Biochemist: Here are the two sequences.

The target, a thioredoxin family protein from Burkholderiales: MTRKHSLVLAATLLVSTWSHALTITPYSAETFATLQTAGAPVALHFHADWCPTCRAQAKSLDALKADPSLQLTVLSVDYDKETTLKKQLNVRSQSTFIVFRGVAEKARQIGETAPEAIRKTLGAAL

The starting minibinder, 66 residues long: RDFYDFYYRYMRKYRGNPRARDYFYYYYYRYEQGDDLREMYEENEEFMDEEEKEMMRDMIDFFAPA

Where do they meet?

Structural biologist: The target site spans helical residues Pro52, Thr53, Arg55, Ala56 and Lys59, strand residues Ser95 and Ile110, and loop residues Trp50, Asp80, Ser93, Gln94, Gly111 and Thr113. Every structure and effect on binding here is a computed guess, presumably reasonable but not measured. Each candidate is compared with the parent, the best binder so far.

Biochemist: What does E52D do, in the binder's fourth helix?

Structural biologist: It is strongly disfavored by the calculation. Binder Glu52 lies against target Pro52 and forms a salt bridge with target Arg55. With aspartate, the binder has no reliable placement. The charge is unchanged, so the shorter reach is the likely problem.

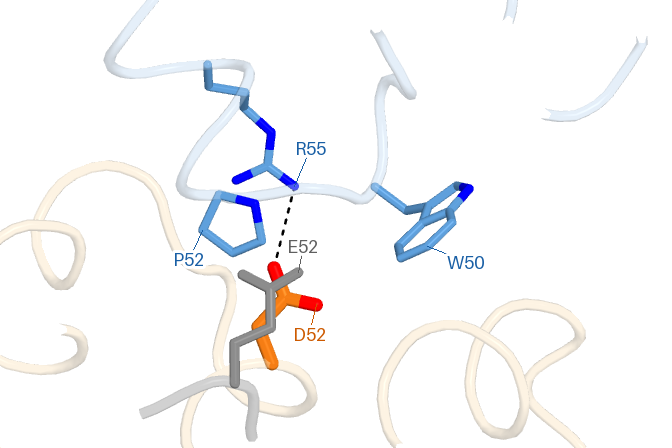
E52D beside target Trp50, Pro52 and Arg55, with the old side chain gray, the new one orange and target residues blue. Dashes in these pictures mark polar contacts in a single prediction; the text follows the consensus of the predictions, so the two can differ.

Biochemist: And Y27E, in the second helix?

Structural biologist: The calculation is indifferent, and the parent stays. Binder Tyr27 only grazes target Pro52, and glutamate makes no lasting contact, so little seems to be at stake.

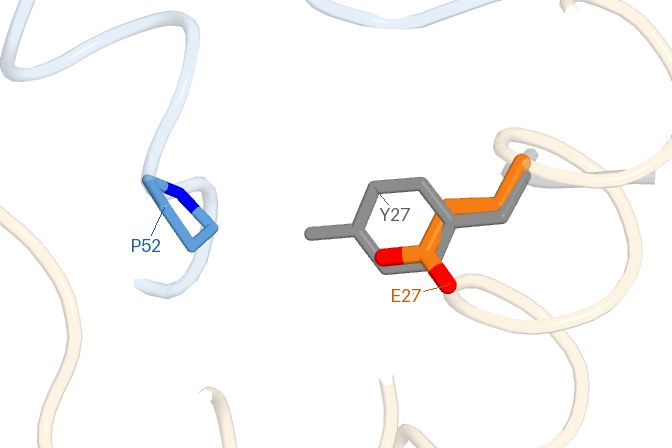
Y27E near target Pro52.

Biochemist: How about E46R/M48S, in the loop before the fourth helix?

Structural biologist: The pair is heavily disfavored, with no dependable pose. Binder Glu46 pairs with target Lys59, and binder Met48 covers target Pro52. Arginine could repel that lysine, while serine gives up hydrophobic bulk; either might be responsible.

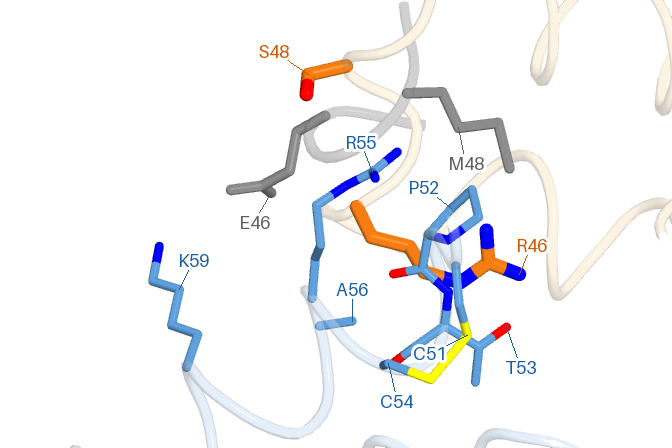
E46R/M48S overlaid on the parent's pose, near target Pro52, Arg55 and Lys59.

Biochemist: What happens with D22E/Y23D/F47Y?

Structural biologist: The calculation strongly disfavors it. Binder Asp22 and Tyr23 both lean on target Trp50, and Tyr23 also hydrogen-bonds to its backbone and touches target Pro52. Binder Phe47 rests across target Arg55, Ala56 and Lys59. The candidate's placement is uncertain. Putting a charge in place of the Tyr23 ring is one plausible cause, but it isn't isolated.

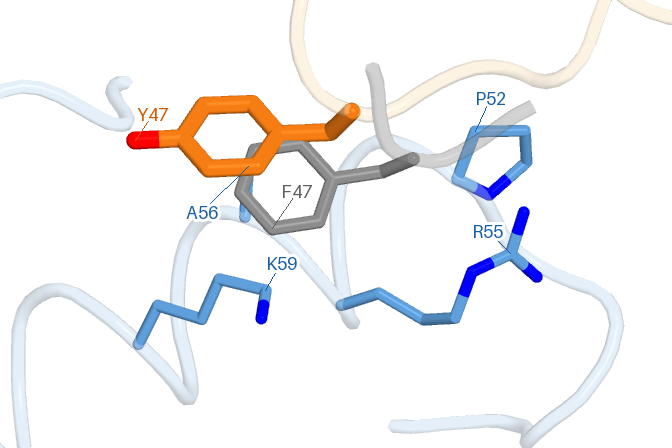
F47Y beside target Pro52, Arg55, Ala56 and Lys59.

Biochemist: And R19M/D22T/E52D?

Structural biologist: Strongly disfavored, again without a trustworthy pose. Binder Arg19 joins Asp22 against target Trp50 and forms a salt bridge with target Asp80, which methionine cannot do. However, E52D is damaging alone, so this says little about the other mutations.

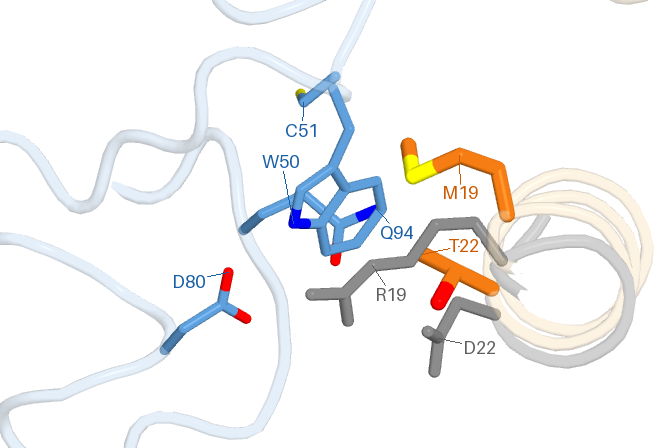
R19M and D22T overlaid on the parent's pose, near target Trp50 and Asp80.

Biochemist: What about R19P/R30E/F47W?

Structural biologist: This candidate is sharply disfavored and cannot be placed with confidence. Proline removes the charge facing target Asp80 and may distort the binder's second helix. Glutamate replaces binder Arg30, which lies against target Gly111, and tryptophan may crowd the space of binder Phe47. Their effects can't be separated.

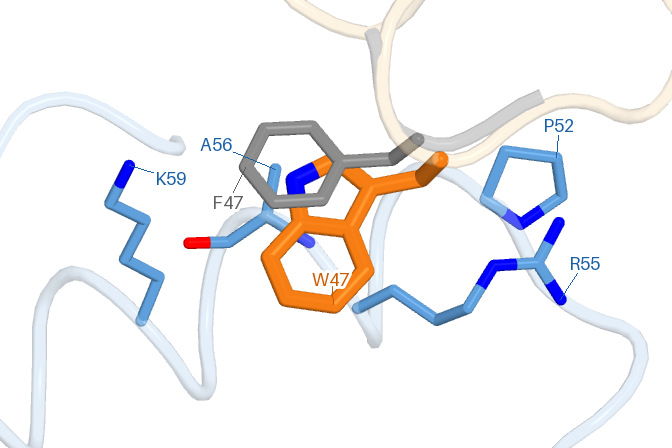
F47W overlaid on the parent's pose, beside target Arg55, Ala56 and Lys59.

Biochemist: How does E45R fare, in the binder's loop?

Structural biologist: It is favored by the calculation and becomes the parent. Neither side chain keeps in touch with the target, and binder Tyr26 even loses its hydrogen bond to target Thr53. The contacts don't explain the gain, though relieving repulsion in this acidic stretch of the binder might.

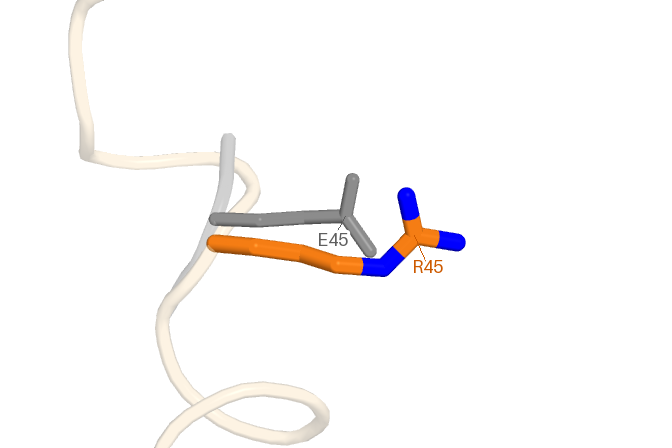
E45R, with no target residue close enough to draw.

Biochemist: What comes of Y29V/R30S?

Structural biologist: The calculation disfavors it by a wide margin, and the pose becomes uncertain. Binder Tyr29 and Arg30 cover target Ile110 and Gly111, respectively. Both replacements are smaller and may leave that patch bare.

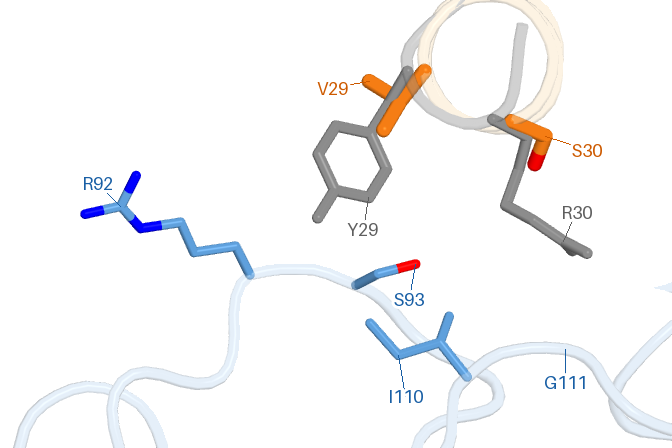
Y29V/R30S near target Ser93, Ile110 and Gly111.

Biochemist: And Y23M?

Structural biologist: It is strongly disfavored. Methionine still touches target Trp50, but loses the tyrosine's hydrogen bond to that backbone and its contact with target Pro52. Binder Tyr26, Tyr27 and Tyr29 gain contacts with target Ser95, Thr53 and Ser93, respectively, which apparently don't compensate in this parent.

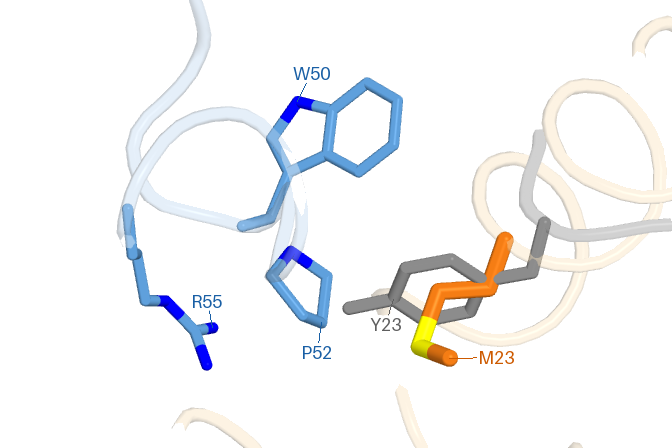
Y23M beside target Trp50, Pro52 and Arg55.

Biochemist: What about M11R/N44I, in the first and third helices?

Structural biologist: The calculation favors the pair, and both carry forward. Binder position 11 stays clear of the target. Binder Asn44 hydrogen-bonds to target Thr113, whereas isoleucine just brushes target Pro52, Thr53, Ala56 and Thr113. Binder Tyr27 now hydrogen-bonds to target Thr53, binder Tyr26 touches target Cys51, and binder Tyr23 lets go of target Trp50. That shifted fit may help, but neither mutation can be credited alone.

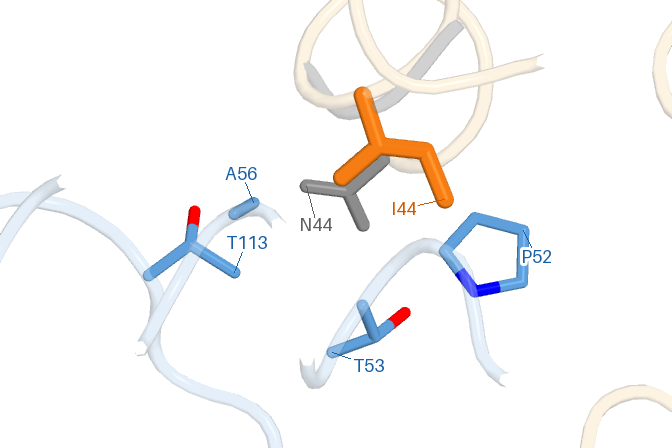
N44I among target Pro52, Thr53, Ala56 and Thr113.

Biochemist: Does E54R, in the fourth helix, change anything?

Structural biologist: It is neither favored nor disfavored, so it isn't kept. Neither residue engages the target, and binder Tyr26 loses its contact with target Cys51 at no evident cost.

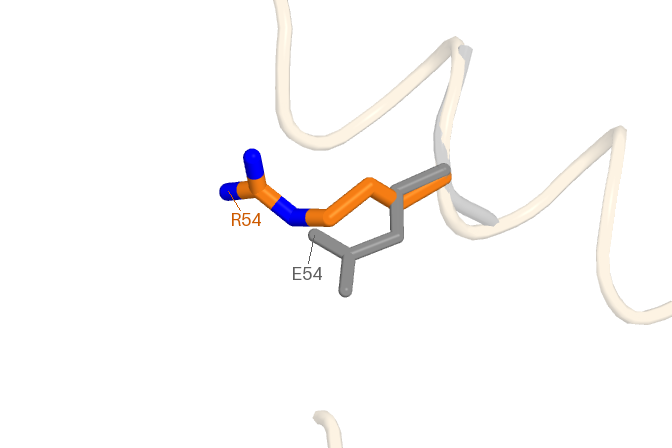
E54R, with no target residue within drawing range.

Biochemist: And E32R/E43Q/R57E?

Structural biologist: This combination is favored by the calculation and becomes the parent. Binder positions 32 and 57 don't engage the target, and Gln43 skims target Thr113 just as glutamate does. Binder Tyr26 slips away from target Cys51. Nothing in those contacts accounts for the improvement.

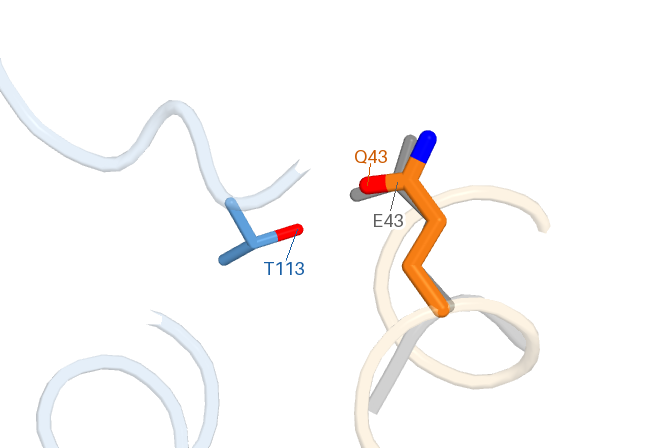
E43Q near target Thr113.

Biochemist: What does R30Y/I44L/F47D do?

Structural biologist: It is heavily disfavored. Binder Tyr30 trades contact with target Gly111 for a hydrogen bond to target Ser93, and binder Leu44 settles against target Thr53. Binder Asp47 keeps the backbone hydrogen bond to target Arg55 and adds a salt bridge to target Lys59, but loses the ring's packing against Arg55. Exposed polar bonds may be poor payment for lost packing, though no single mutation can be blamed.

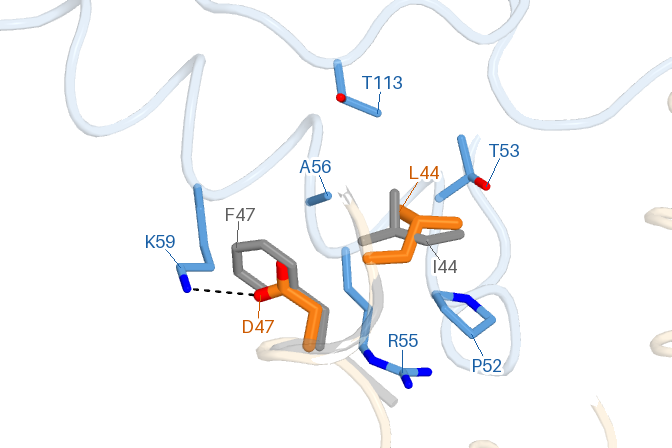
F47D and I44L near target Thr53, Arg55, Ala56 and Lys59.

Biochemist: How about D22E/I44Y/E52Q?

Structural biologist: The calculation strongly disfavors it, despite added contacts. Binder Glu22 hydrogen-bonds to target Tyr79 but brings its negative charge near target Asp80. Binder Tyr44 rests on target Ala56 and Thr113. Binder Gln52 hydrogen-bonds to the backbone of target Trp50 but gives up the salt bridge to target Arg55, which also loses its hydrogen bond with the binder's Phe47 backbone. Repulsion and a looser hold on Arg55 could both contribute.

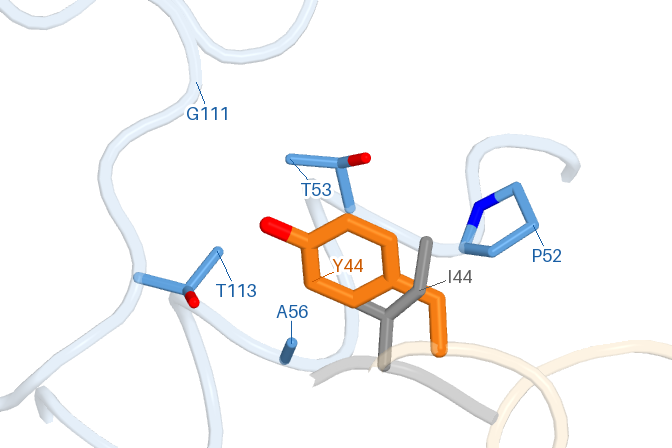
I44Y near target Thr53, Ala56 and Thr113.

Biochemist: And Y23V/Y26V/E52R?

Structural biologist: Strongly disfavored, with no credible placement. Binder Tyr23 touches target Pro52, while binder Tyr26 lies against target Thr53 and Gln94 and hydrogen-bonds to target Ser95. Valines probably can't reach as far, and binder Arg52 would face the like-charged target Arg55.

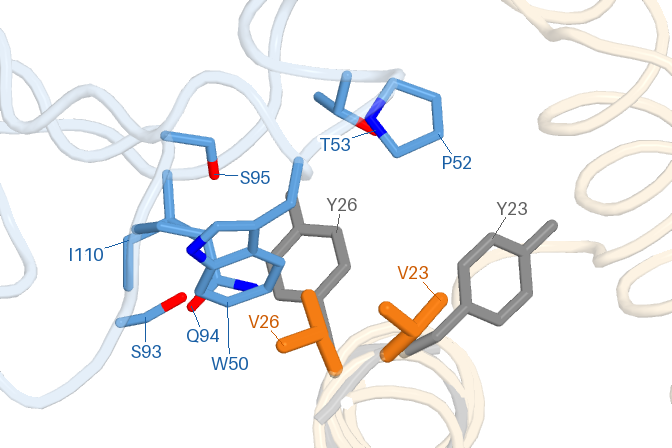
Y26V and Y23V overlaid on the parent's pose, near target Pro52, Thr53, Gln94 and Ser95.

Biochemist: What about Y26Q?

Structural biologist: The calculation disfavors it by a large margin. Glutamine touches and hydrogen-bonds to target Gln94, but loses target Thr53 and Ser95. A new hydrogen bond from binder Arg30 to the backbone of target Gly111 doesn't rescue it. The tyrosine seems valuable because its ring and hydroxyl span the site.

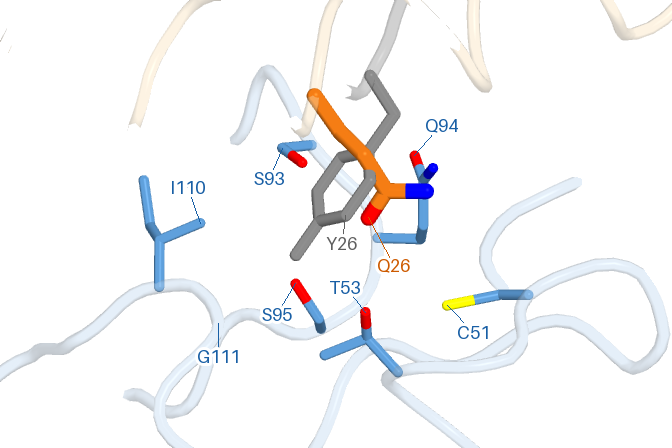
Y26Q among target Thr53, Gln94 and Ser95.

Biochemist: How does Y23K/I44L/E52W fare?

Structural biologist: It is sharply disfavored, and the pose is unreliable. Binder Lys23 brings a charge to nonpolar target Pro52, while binder Trp52 adds bulk and cannot form the salt bridge with target Arg55. Either could matter, as could reshaping the lightly engaged binder Ile44.

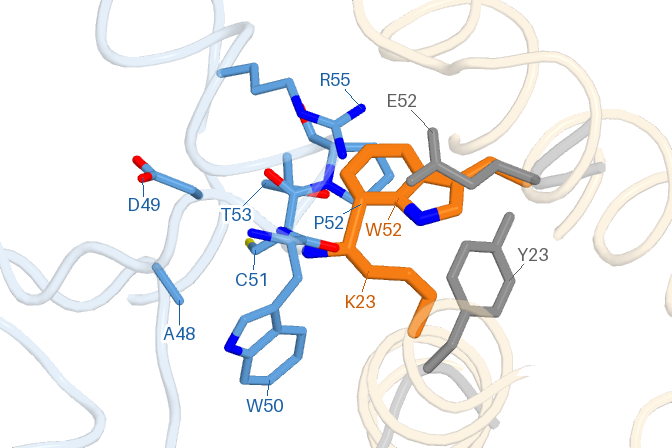
E52W and Y23K overlaid on the parent's pose, near target Trp50, Pro52 and Arg55.

Biochemist: What does Y23M do in the current parent?

Structural biologist: The calculation sees essentially no difference, and tyrosine stays. Binder Tyr23 now touches only target Pro52, and methionine does the same. Earlier, this mutation cost both that contact and a hydrogen bond, which probably explains the different outcomes.

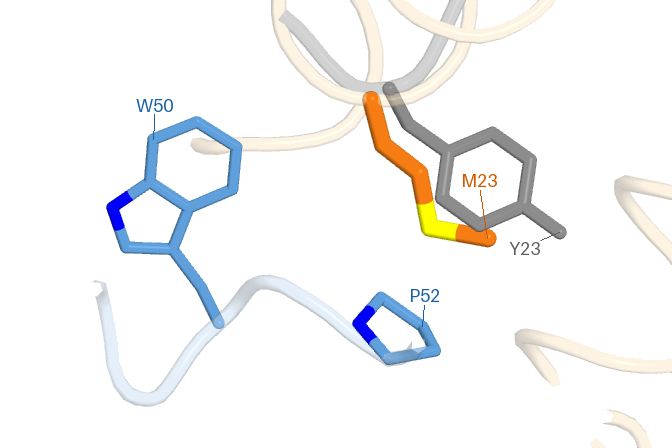
Y23M beside target Trp50 and Pro52.

Biochemist: And D49T, in the binder's loop?

Structural biologist: It is neutral in the calculation and isn't kept. Both side chains only graze target Arg55, so this negative charge appears dispensable.

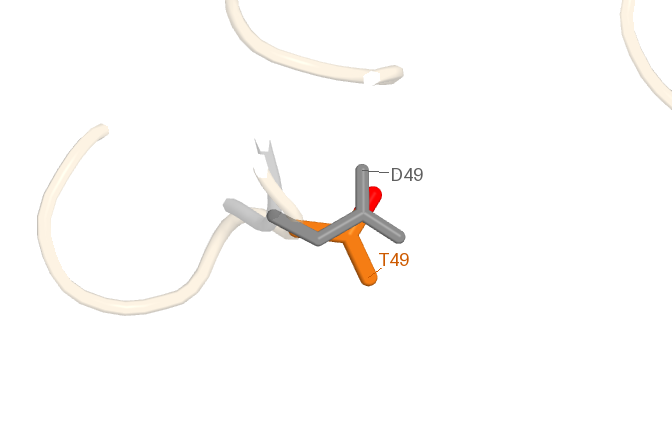
D49T, with no target residue near enough to show.

Biochemist: Which design comes out best overall?

Structural biologist: The one carrying M11R/E32R/E43Q/N44I/E45R/R57E. It is strongly favored over the start, and its interface is predicted with confidence.

Its sequence is: RDFYDFYYRYRRKYRGNPRARDYFYYYYYRYRQGDDLREMYEQIREFMDEEEKEMMEDMIDFFAPA

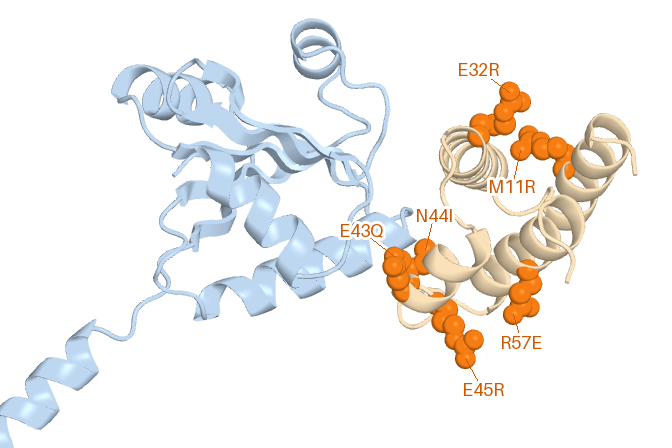
The final complex, with the target pale blue, the binder pale orange and side chains that differ from the start as orange spheres.

Biochemist: So what does this target want from a binder?

Structural biologist: The predictions favor binder Glu52, long and acidic enough to pair with target Arg55, and binder Tyr26, spanning target Thr53, Gln94 and Ser95. Single mutations support both. Target Pro52 appears to want nonpolar cover from binder Met48 and position 23, where tyrosine works throughout and methionine only in the later fit.

The modelled interface also uses binder Phe47 across target Arg55, Ala56 and Lys59; binder Arg19 and Asp22 against target Trp50, with Arg19 pairing with target Asp80; binder Tyr27 hydrogen-bonding to target Thr53; and binder Arg30 against target Gly111. Their individual importance in this final fit is less certain.

The predictions argue against shortening or neutralizing binder Glu52, shrinking the central aromatics, or placing like charges together. The favored mutations all lie at the rim or away from the target, so the predictions favor keeping the central side chains and varying their surroundings.